# Side-chain changes in a nanobody against an archaeal cupin domain protein

This site on an archaeal cupin domain protein asks a binder to handle charge and hydrophobicity together. Its loops carry glutamates and lysines, which are costly to bury without polar partners, while its strands present isoleucine, methionine and phenylalanine, which suit nonpolar packing. All structures and outcomes here are computed predictions, not assay results.

Target sequence: MRKMVVVDPEKIEWEAVKELPEGAWIKMLSIDEETGAFSALFKFDKGFHEPRHNHPSDHDIVIRTGKLVDAEGKEVKKGMFFFAPAGEEHGPFDAPDECVFYAYFNGPAF

Starting nanobody sequence: QVQLVESGGGLVQAEGSLRLSCLVSGDPYSLDAMGWYRQAPGKQREFVARILNDDDIRYADSVRGRFTISKDNSKKTLYLQMGSLQPEDTAVYYCRLLLLRDYWGQGTQVTVSS

Folding the sequences together gives this model.
């Protein structure tokens, strides 16, 4: 079970997301050590391409800066919400400029 | 990839002590959620202890005061110092690393005889 926290992301270093291609970064904000549910900030560098993928867990995303663009040119931009349930394929997505988004996963991302 | 290998289990008499080790190979994230779990025969796996970010430590009530979790980042090793062992502590003990991916070790048997 996660405990109540107040976290300042400015005091956290970005770390590379080892499961993704170079150019994806994470700041872990909170994690449930029993389930793996977590809240984090993610950053995609300018020009990052996220391959088509799924996750073993549901996830919610809210774009904070920049945007993600799908293969048809549809945009998920600042302030927009994206949800995908566990196992559902989504993407690919491109970040034409640096994109920062908040994500909640109800379990491990990989 | 990250792999977890437990060691240090064995047979020990009641009131004895044992130290378990979990060697972490690979390159774990700096925000670590590492812990120990155990499973006695015929029972569900249960939480024992965990450490988050080197300074947030939690114990199950049944082991508080008797067990100490610690970590040596330079050796990539998680420890569980078990003291005042009782027969009810008999179980397979598992190391877990839980971040973006859930990793478990294979377990090490601890048997406490009366």
């Amino acid at each position: 079970m996660r405990k109540m926290v107040v976290v300042d992301p400015e005091k956290i270093e970005w770390e590379a997301v080892k499961e993704l291609p170079e150019g994806a970064w994470i700041k872990m904000l909170s994690i449930d050590e029993e389930t793996g549910a977590f809240s984090a900030l993610f950053k995609f560098d300018k020009g990052f391409h996220e391959p088509r993928h799924n996750h073993p867990s549901d996830h919610d995303i809210v774009i904070r800066t920049g945007k993600l663009v799908d293969a048809e040119g549809k945009e998920v931009k600042k302030g927009m919400f994206f949800f995908a349930p566990a196992g559902e394929e989504h993407g690919p997505f491109d970040a034409p400029d640096e994109c920062v988004f908040y994500a909640y996963f109800n379990g491990p991302a990989f | 990839q990250v792999q977890l290998v437990e060691s240090g289990g064995g047979l020990v008499q009641a009131e004895g002590s044992l130290r378990l080790s979990c060697l972490v190979s690979g390159d774990p994230y700096s925000l670590d959620a590492m812990g120990w779990y155990r499973q006695a025969p015929g029972k569900q796996r249960e939480f024992v202890a965990r450490i988050l970010n080197d300074d947030d430590i939690r114990y199950a009530d049944s082991v508080r005061g008797r067990f100490t979790i610690s970590k040596d980042n330079s050796k990539k090793t998680l420890y569980l110092q078990m003291g005042s062992l009782q027969p009810e502590d008999t179980a397979v003990y598992y190391c877990r690393l839980l971040l973006l991916r859930d990793y478990w070790g294979q377990g090490t048997q601890v048997t406490v005889s009366s």

Numbering is sequential along each chain and follows no antibody scheme. Residues belong to the nanobody unless assigned to the target, and CDR1 to CDR3 are its binding loops. Each variant is built on and compared with the baseline, the best design so far.

## Arg58 to Asp and Tyr103 to Glu

The predicted effect of Arg58 to Asp with Tyr103 to Glu is a decrease in binding. In CDR2, Arg58 forms salt bridges with target Glu33 and Glu34, while Tyr103 in CDR3 grazes target Glu19. The variant has no reliable pose. Both changes put acid near acid, so repulsion is a plausible cause.

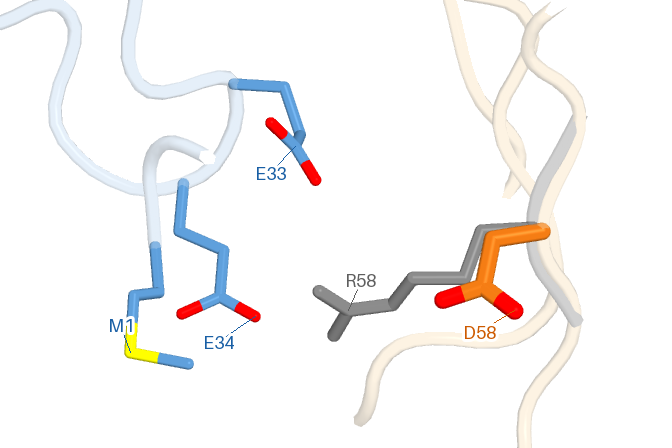
Arg58 to Asp, laid onto the baseline pose near target Glu33 and Glu34, with the old side chain gray, the new one orange and target residues blue. Only one of the repeated predictions is pictured each time, with dashes for its possible hydrogen bonds; the text counts only contacts that most of the models share.

## Tyr29 to Trp and Arg58 to His

Should Tyr29 change to Trp and Arg58 to His, recognition of the target is predicted to deteriorate. Tyr29 in CDR1 lies against target Val17 and Lys18 and hydrogen-bonds to the target's Lys18 backbone and Glu19. Tryptophan lacks its hydroxyl, and mostly neutral histidine is a poor salt-bridge partner. The new contacts cannot be assigned with confidence.

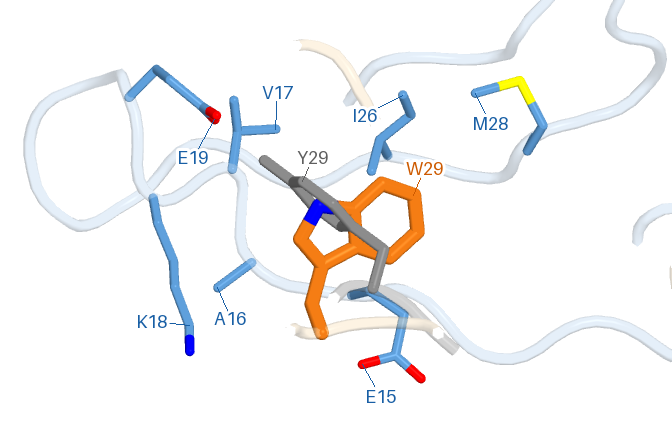
Tyr29 to Trp, with target residues including Val17, Lys18 and Glu19.

## Ser30 to Gly and Leu98 to Gly

When Ser30 to Gly and Leu98 to Gly are modeled, the complex is destabilized. Ser30 in CDR1 hydrogen-bonds to target Glu15, and Leu98 in CDR3 rests on target Glu33, Glu34 and Gly36. Glycine removes both side chains and may loosen the loops, although the variant's placement is too uncertain to tell.

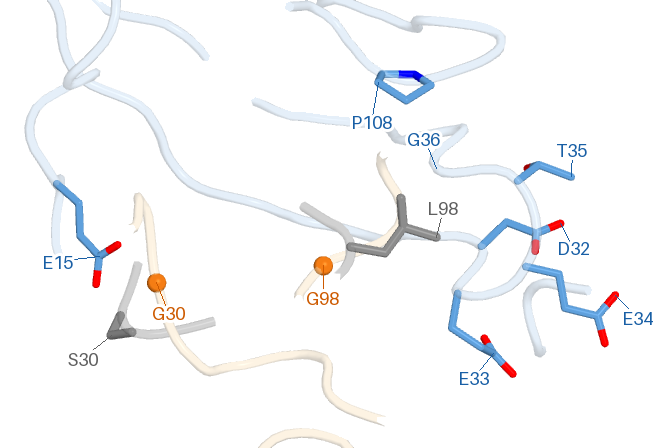
Ser30 to Gly and Leu98 to Gly, laid onto the baseline pose near target Glu15, Glu33, Glu34 and Gly36.

## Leu52 to Arg

For Leu52 to Arg, the predicted difference in binding is negligible. This CDR2 leucine only brushes target Ile31, and arginine only brushes target Glu33. The added charge forms no salt bridge, which may be why it brings no benefit. The starting design remains the baseline.

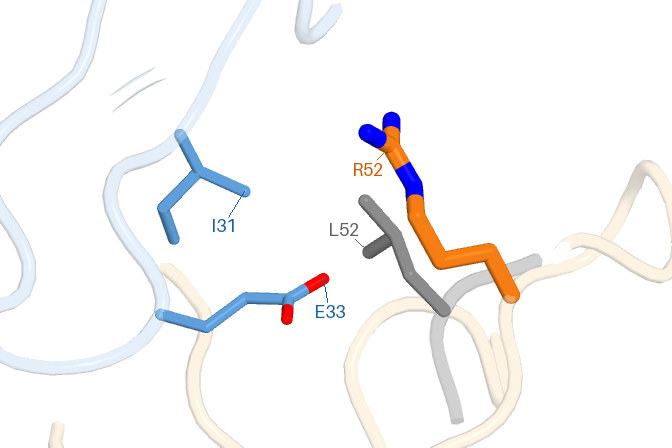
Leu52 to Arg, with target Ile31 and Glu33.

## Asp27 to Tyr and Leu99 to Asn

Should Asp27 change to Tyr and Leu99 to Asn, recognition is expected to worsen. Asp27 in CDR1 forms a salt bridge with target Lys18, and Leu99 in CDR3 lightly touches target Ile31, Gly36 and Pro108. No dependable pose emerges. Either the lost charge pair or a polar amide beside nonpolar surface could be responsible.

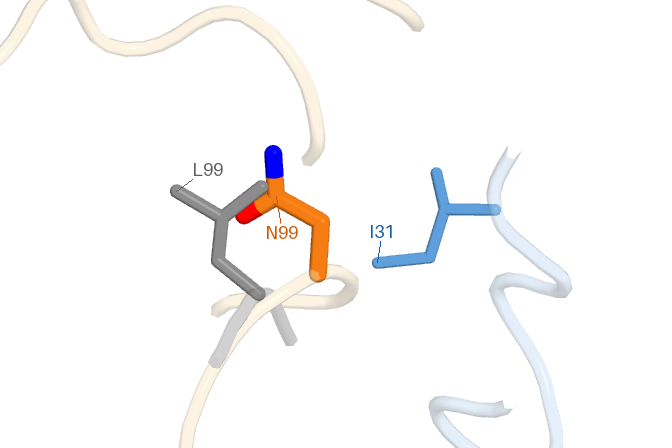
Leu99 to Asn, laid onto the baseline pose beside target Ile31.

## Tyr29 to Trp and Arg58 to Lys

When Tyr29 to Trp and Arg58 to Lys are modeled, the complex is about as stable as before, and the baseline stands. Trp29 holds no steady contact, whereas Lys58 keeps a salt bridge to target Glu33. The pose shifts, bringing Tyr37 and Phe47 onto that glutamate, while Arg96 loses target Glu34 and Leu98 loses target Gly36. Only position 58 distinguishes this variant from the earlier histidine variant, which suggests that positive charge matters there.

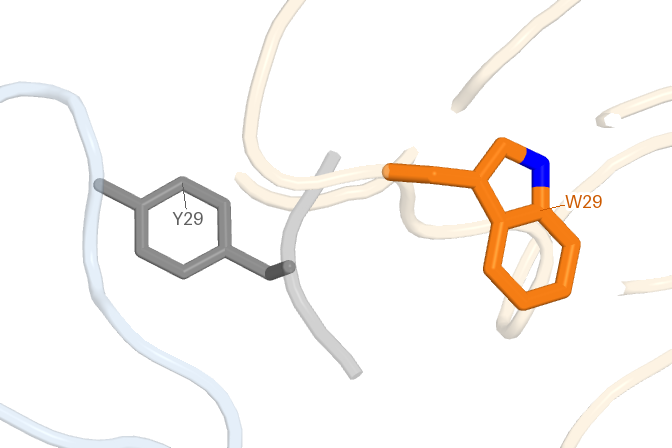
Tyr29 to Trp, with the baseline laid onto the new pose and no target residue close enough to draw.

## Tyr29 to Lys and Leu98 to Phe

The computed effect of Tyr29 to Lys with Leu98 to Phe is reduced binding. Lysine gives up the ring that lies on target Val17 and Lys18, and phenylalanine may be too bulky for leucine's place near target Gly36. Without a trustworthy pose, both explanations remain tentative.

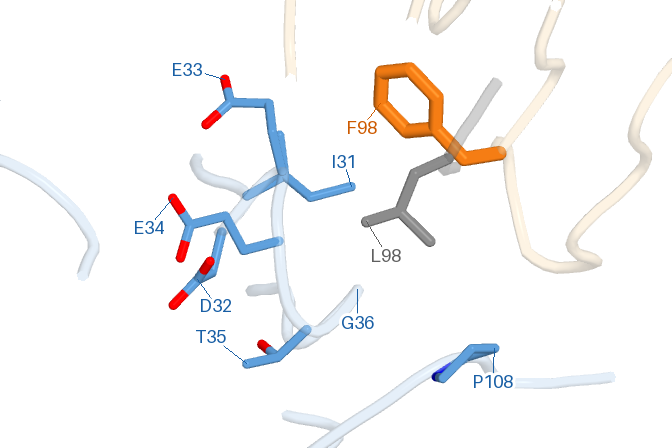
Leu98 to Phe, with target Ile31 through Gly36 and Pro108.

## Leu31 to Phe and Arg101 to Tyr

Should Leu31 change to Phe and Arg101 to Tyr, predicted recognition deteriorates. Leu31 in CDR1 contacts target Met28, and Arg101 in CDR3 lies against target Phe110. Rigid rings may fit these surfaces less well, and a positive charge is lost near an acidic site, but the new arrangement is unresolved.

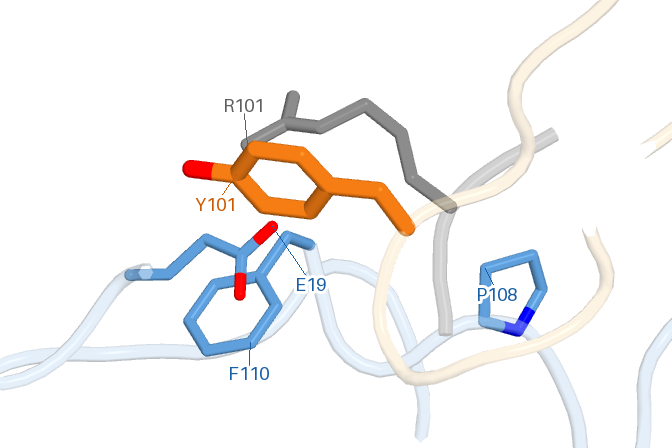
Arg101 to Tyr, with target Glu19, Pro108 and Phe110.

## Tyr29 to Leu and Leu98 to Glu

For Tyr29 to Leu with Leu98 to Glu, the prediction is a decrease in binding. Leucine cannot reproduce tyrosine's hydrogen bonds to target Lys18 and Glu19. Glu98 would sit beside target Glu33 and Glu34, where repulsion is likely. The variant cannot be placed reliably.

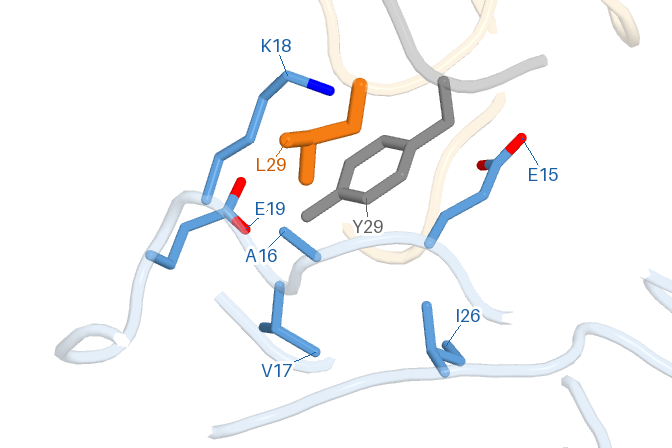
Tyr29 to Leu, laid onto the baseline pose near target Val17, Lys18 and Glu19.

## Leu100 to Trp and Asp102 to Met

The predicted effect of Leu100 to Trp with Asp102 to Met is weaker binding. In CDR3, Leu100 nestles against target Ile26, Phe38 and Phe110, and its backbone hydrogen-bonds to that of target Ala109 and Phe110. Asp102 merely skims target Pro108. An oversized indole could disrupt both packing and backbone pairing, though the pose is uncertain and neither change is tested alone.

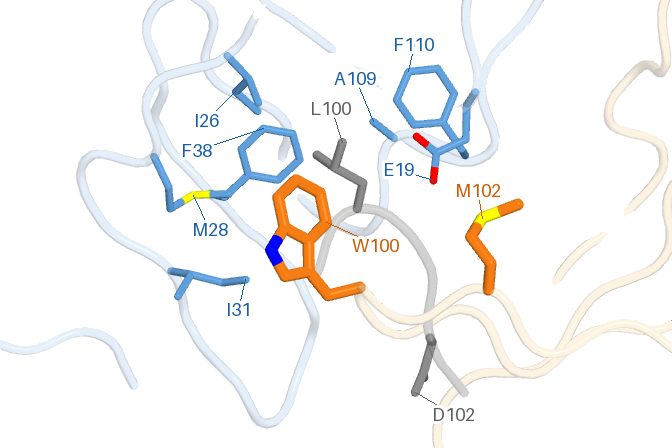
Leu100 to Trp and Asp102 to Met, with target residues including Ile26, Phe38, Ala109 and Phe110.

## Arg50 to Asp and Asp56 to Leu

Should Arg50 change to Asp and Asp56 to Leu, recognition is expected to decline. These CDR2 residues form salt bridges, Arg50 with target Glu33 and Asp56 with target Lys3. Reversing one charge and removing the other probably undoes this complementarity, and no convincing pose results.

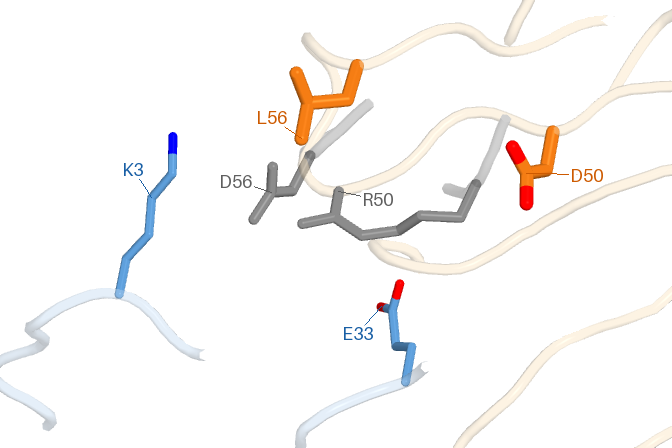
Arg50 to Asp and Asp56 to Leu, with target Lys3 and Glu33.

## Ala33 to Leu and Leu98 to Ile

When Ala33 to Leu and Leu98 to Ile are modeled, the complex is stabilized. Ala33 in CDR1 scarcely reaches target Glu33, whereas leucine packs against both it and target Ile31. Ile98 retains target Glu33 and Gly36 and exchanges target Glu34 for Thr35, while neighboring Leu99 gains contact with target Met28. Fuller nonpolar packing is a likely explanation, though the credit cannot be divided. Both changes enter the baseline.

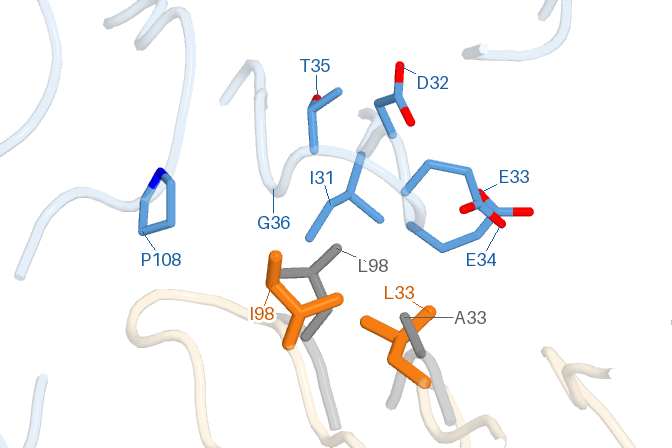
Ala33 to Leu and Leu98 to Ile, with target residues including Ile31, Glu33, Thr35 and Gly36.

## Leu99 to Tyr

The predicted effect of Leu99 to Tyr is an increase in binding. Both side chains rest on target Met28, in a strand, so the contacts do not explain the gain. Tyr99 is carried forward.

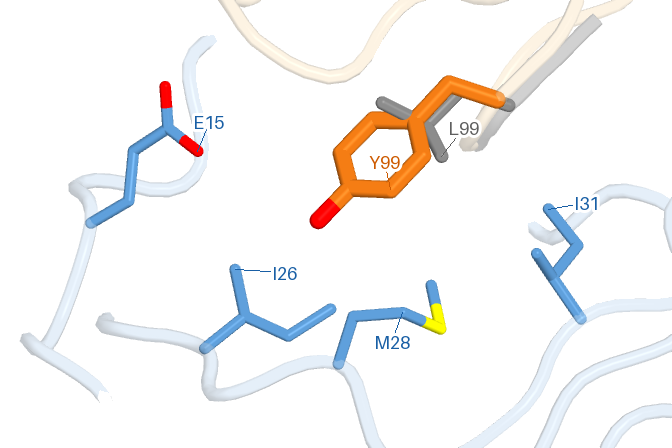
Leu99 to Tyr, with target Glu15, Ile26, Met28 and Ile31.

## Tyr99 to Gly

Should Tyr99 change to Gly, recognition is predicted to continue essentially unaltered. Glycine only grazes target Met28 and its surroundings, but Leu33 now reaches that methionine and Tyr37 takes its place on target Glu33. This redistribution may offset the missing ring and the packing lost by Tyr29 and Ile98. The baseline keeps Tyr99.

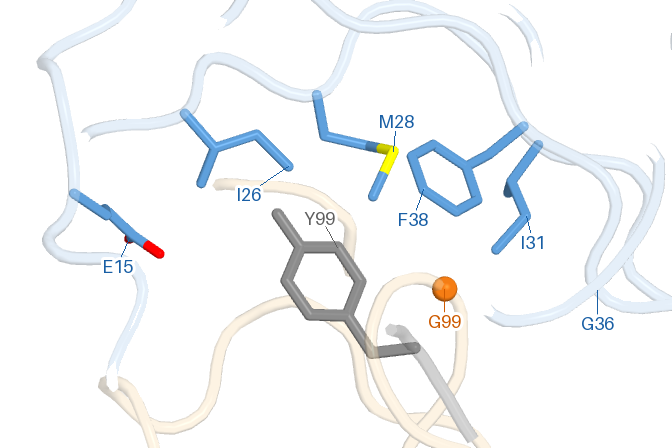
Tyr99 to Gly, with target residues including Met28, Ile31 and Phe38.

## Asp102 to Tyr

When Asp102 to Tyr is modeled, the complex is destabilized. Aspartate makes only glancing contact with target Pro108, while tyrosine lies against target Phe110 in a shifted pose. Pro28 and Leu33 gain packing, but Asp27 loses its salt bridge to target Lys18, and target Glu15 loses Tyr29 and comes close to the nanobody's like-charged Asp32. These costs in CDR1 appear to outweigh the new contacts.

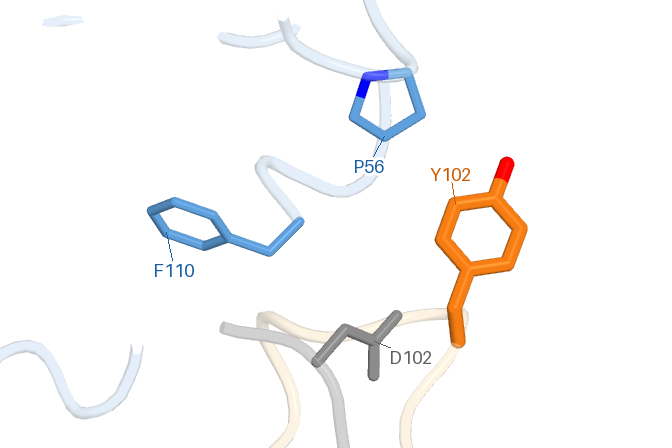
Asp102 to Tyr near target Pro56 and Phe110, with the baseline laid onto the new pose.

## Tyr29 to Pro and Arg96 to Phe

For Tyr29 to Pro with Arg96 to Phe, the prediction is a large decrease in binding. In the baseline, Tyr29 lies along target Glu15, Lys18 and Glu19, hydrogen-bonding to that loop, and Arg96 in CDR3 hydrogen-bonds to the backbone of target Glu34. Neither new side chain can make such bonds, and proline may also distort CDR1. No credible pose is found.

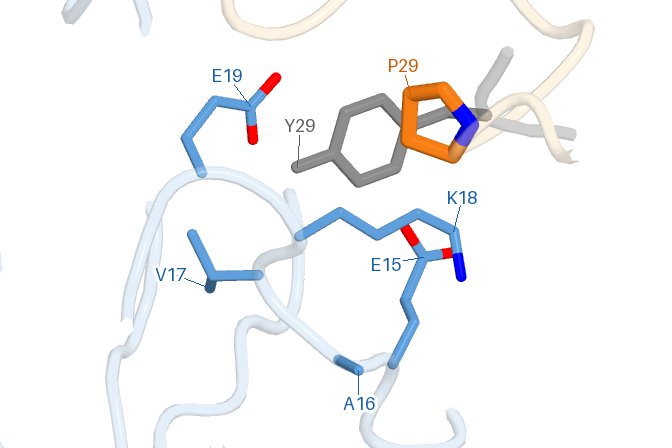
Tyr29 to Pro, with target Glu15 through Glu19.

## Asp27 to Lys and Arg58 to Gly

Should Asp27 change to Lys and Arg58 to Gly, recognition is predicted to deteriorate. Lys27 makes a backbone hydrogen bond to target Lys18 in place of the salt bridge. Gly58 has no steady contact, whereas arginine pairs with target Glu33. The lost charge pairs probably cost more than is gained by Leu33 meeting target Ile31 and Tyr99 hydrogen-bonding to target Glu15.

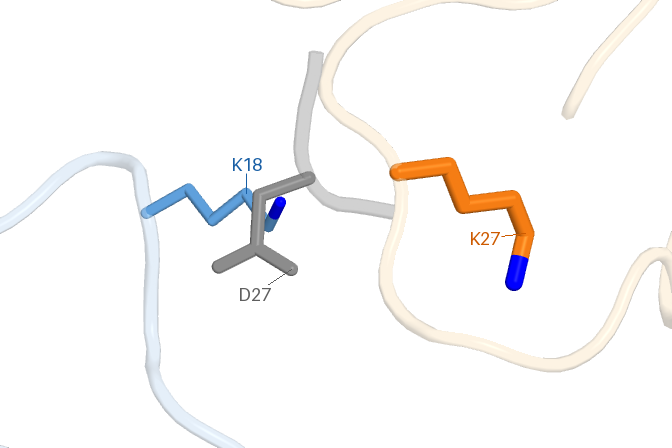
Asp27 to Lys beside target Lys18, with the baseline laid onto the new pose.

## Arg58 to Lys and Arg101 to Ser

When Arg58 to Lys and Arg101 to Ser are modeled, the complex is stabilized. Arg58 pairs with target Glu33 but lies near the like-charged target Lys3, while Lys58 pairs with target Glu34 without that close approach. Ser101 replaces arginine's packing on target Glu19 and Phe110, and its salt bridge to that glutamate, with a hydrogen bond to the same residue. Leu33 and Tyr99 gain contact with target Ile31, and the Pro28 backbone bonds to target Lys18. Reduced repulsion and a closer fit may both contribute, but neither change is isolated. Both are kept.

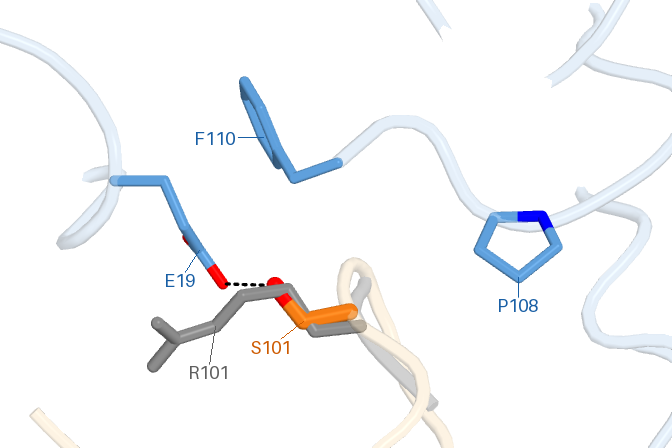
Arg101 to Ser, with target Glu19, Pro108 and Phe110.

## The final design and what the target favors

The best design combines Ala33 to Leu, Arg58 to Lys, Leu98 to Ile, Leu99 to Tyr and Arg101 to Ser. It is predicted to bind far better than the starting nanobody, and its interface is modeled with moderate confidence.

Final sequence: QVQLVESGGGLVQAEGSLRLSCLVSGDPYSLDLMGWYRQAPGKQREFVARILNDDDIKYADSVRGRFTISKDNSKKTLYLQMGSLQPEDTAVYYCRLIYLSDYWGQGTQVTVSS

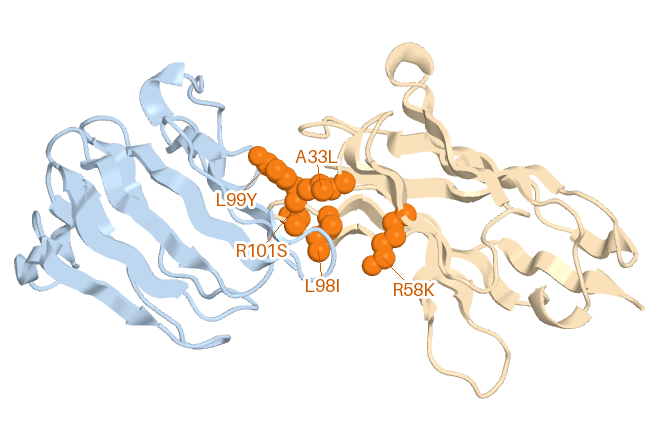
The whole final complex, with the target pale blue, the nanobody pale orange and side chains that differ from the start as orange spheres.

The predictions favor matched charges and hydrogen bonds along the target's loops. Acidic Asp27 and Asp56 face target Lys18 and Lys3, and basic Arg50 and Lys58 face target Glu33 and Glu34. Tyr29 supplies a ring and a hydroxyl near target Lys18 and Glu19, Arg96 bonds to the backbone of target Glu34, and small, polar Ser101 meets target Glu19.

For packing, they favor medium-sized aliphatic side chains: Leu33 on target Ile31, Ile98 on target Gly36, and Leu100 among target Ile26, Phe38 and Phe110, with its backbone pairing intact. Tyrosine is preferred to leucine at position 99, although glycine does about as well as tyrosine.

Most changes come in pairs, so advice on single positions is provisional. The predictions disfavor variants that reverse or remove the charges at positions 27, 50, 56 and 58, put glycine or an acid at 98, or introduce large rings at 98, 100 or 102. No variant that replaces Tyr29 improves on its baseline.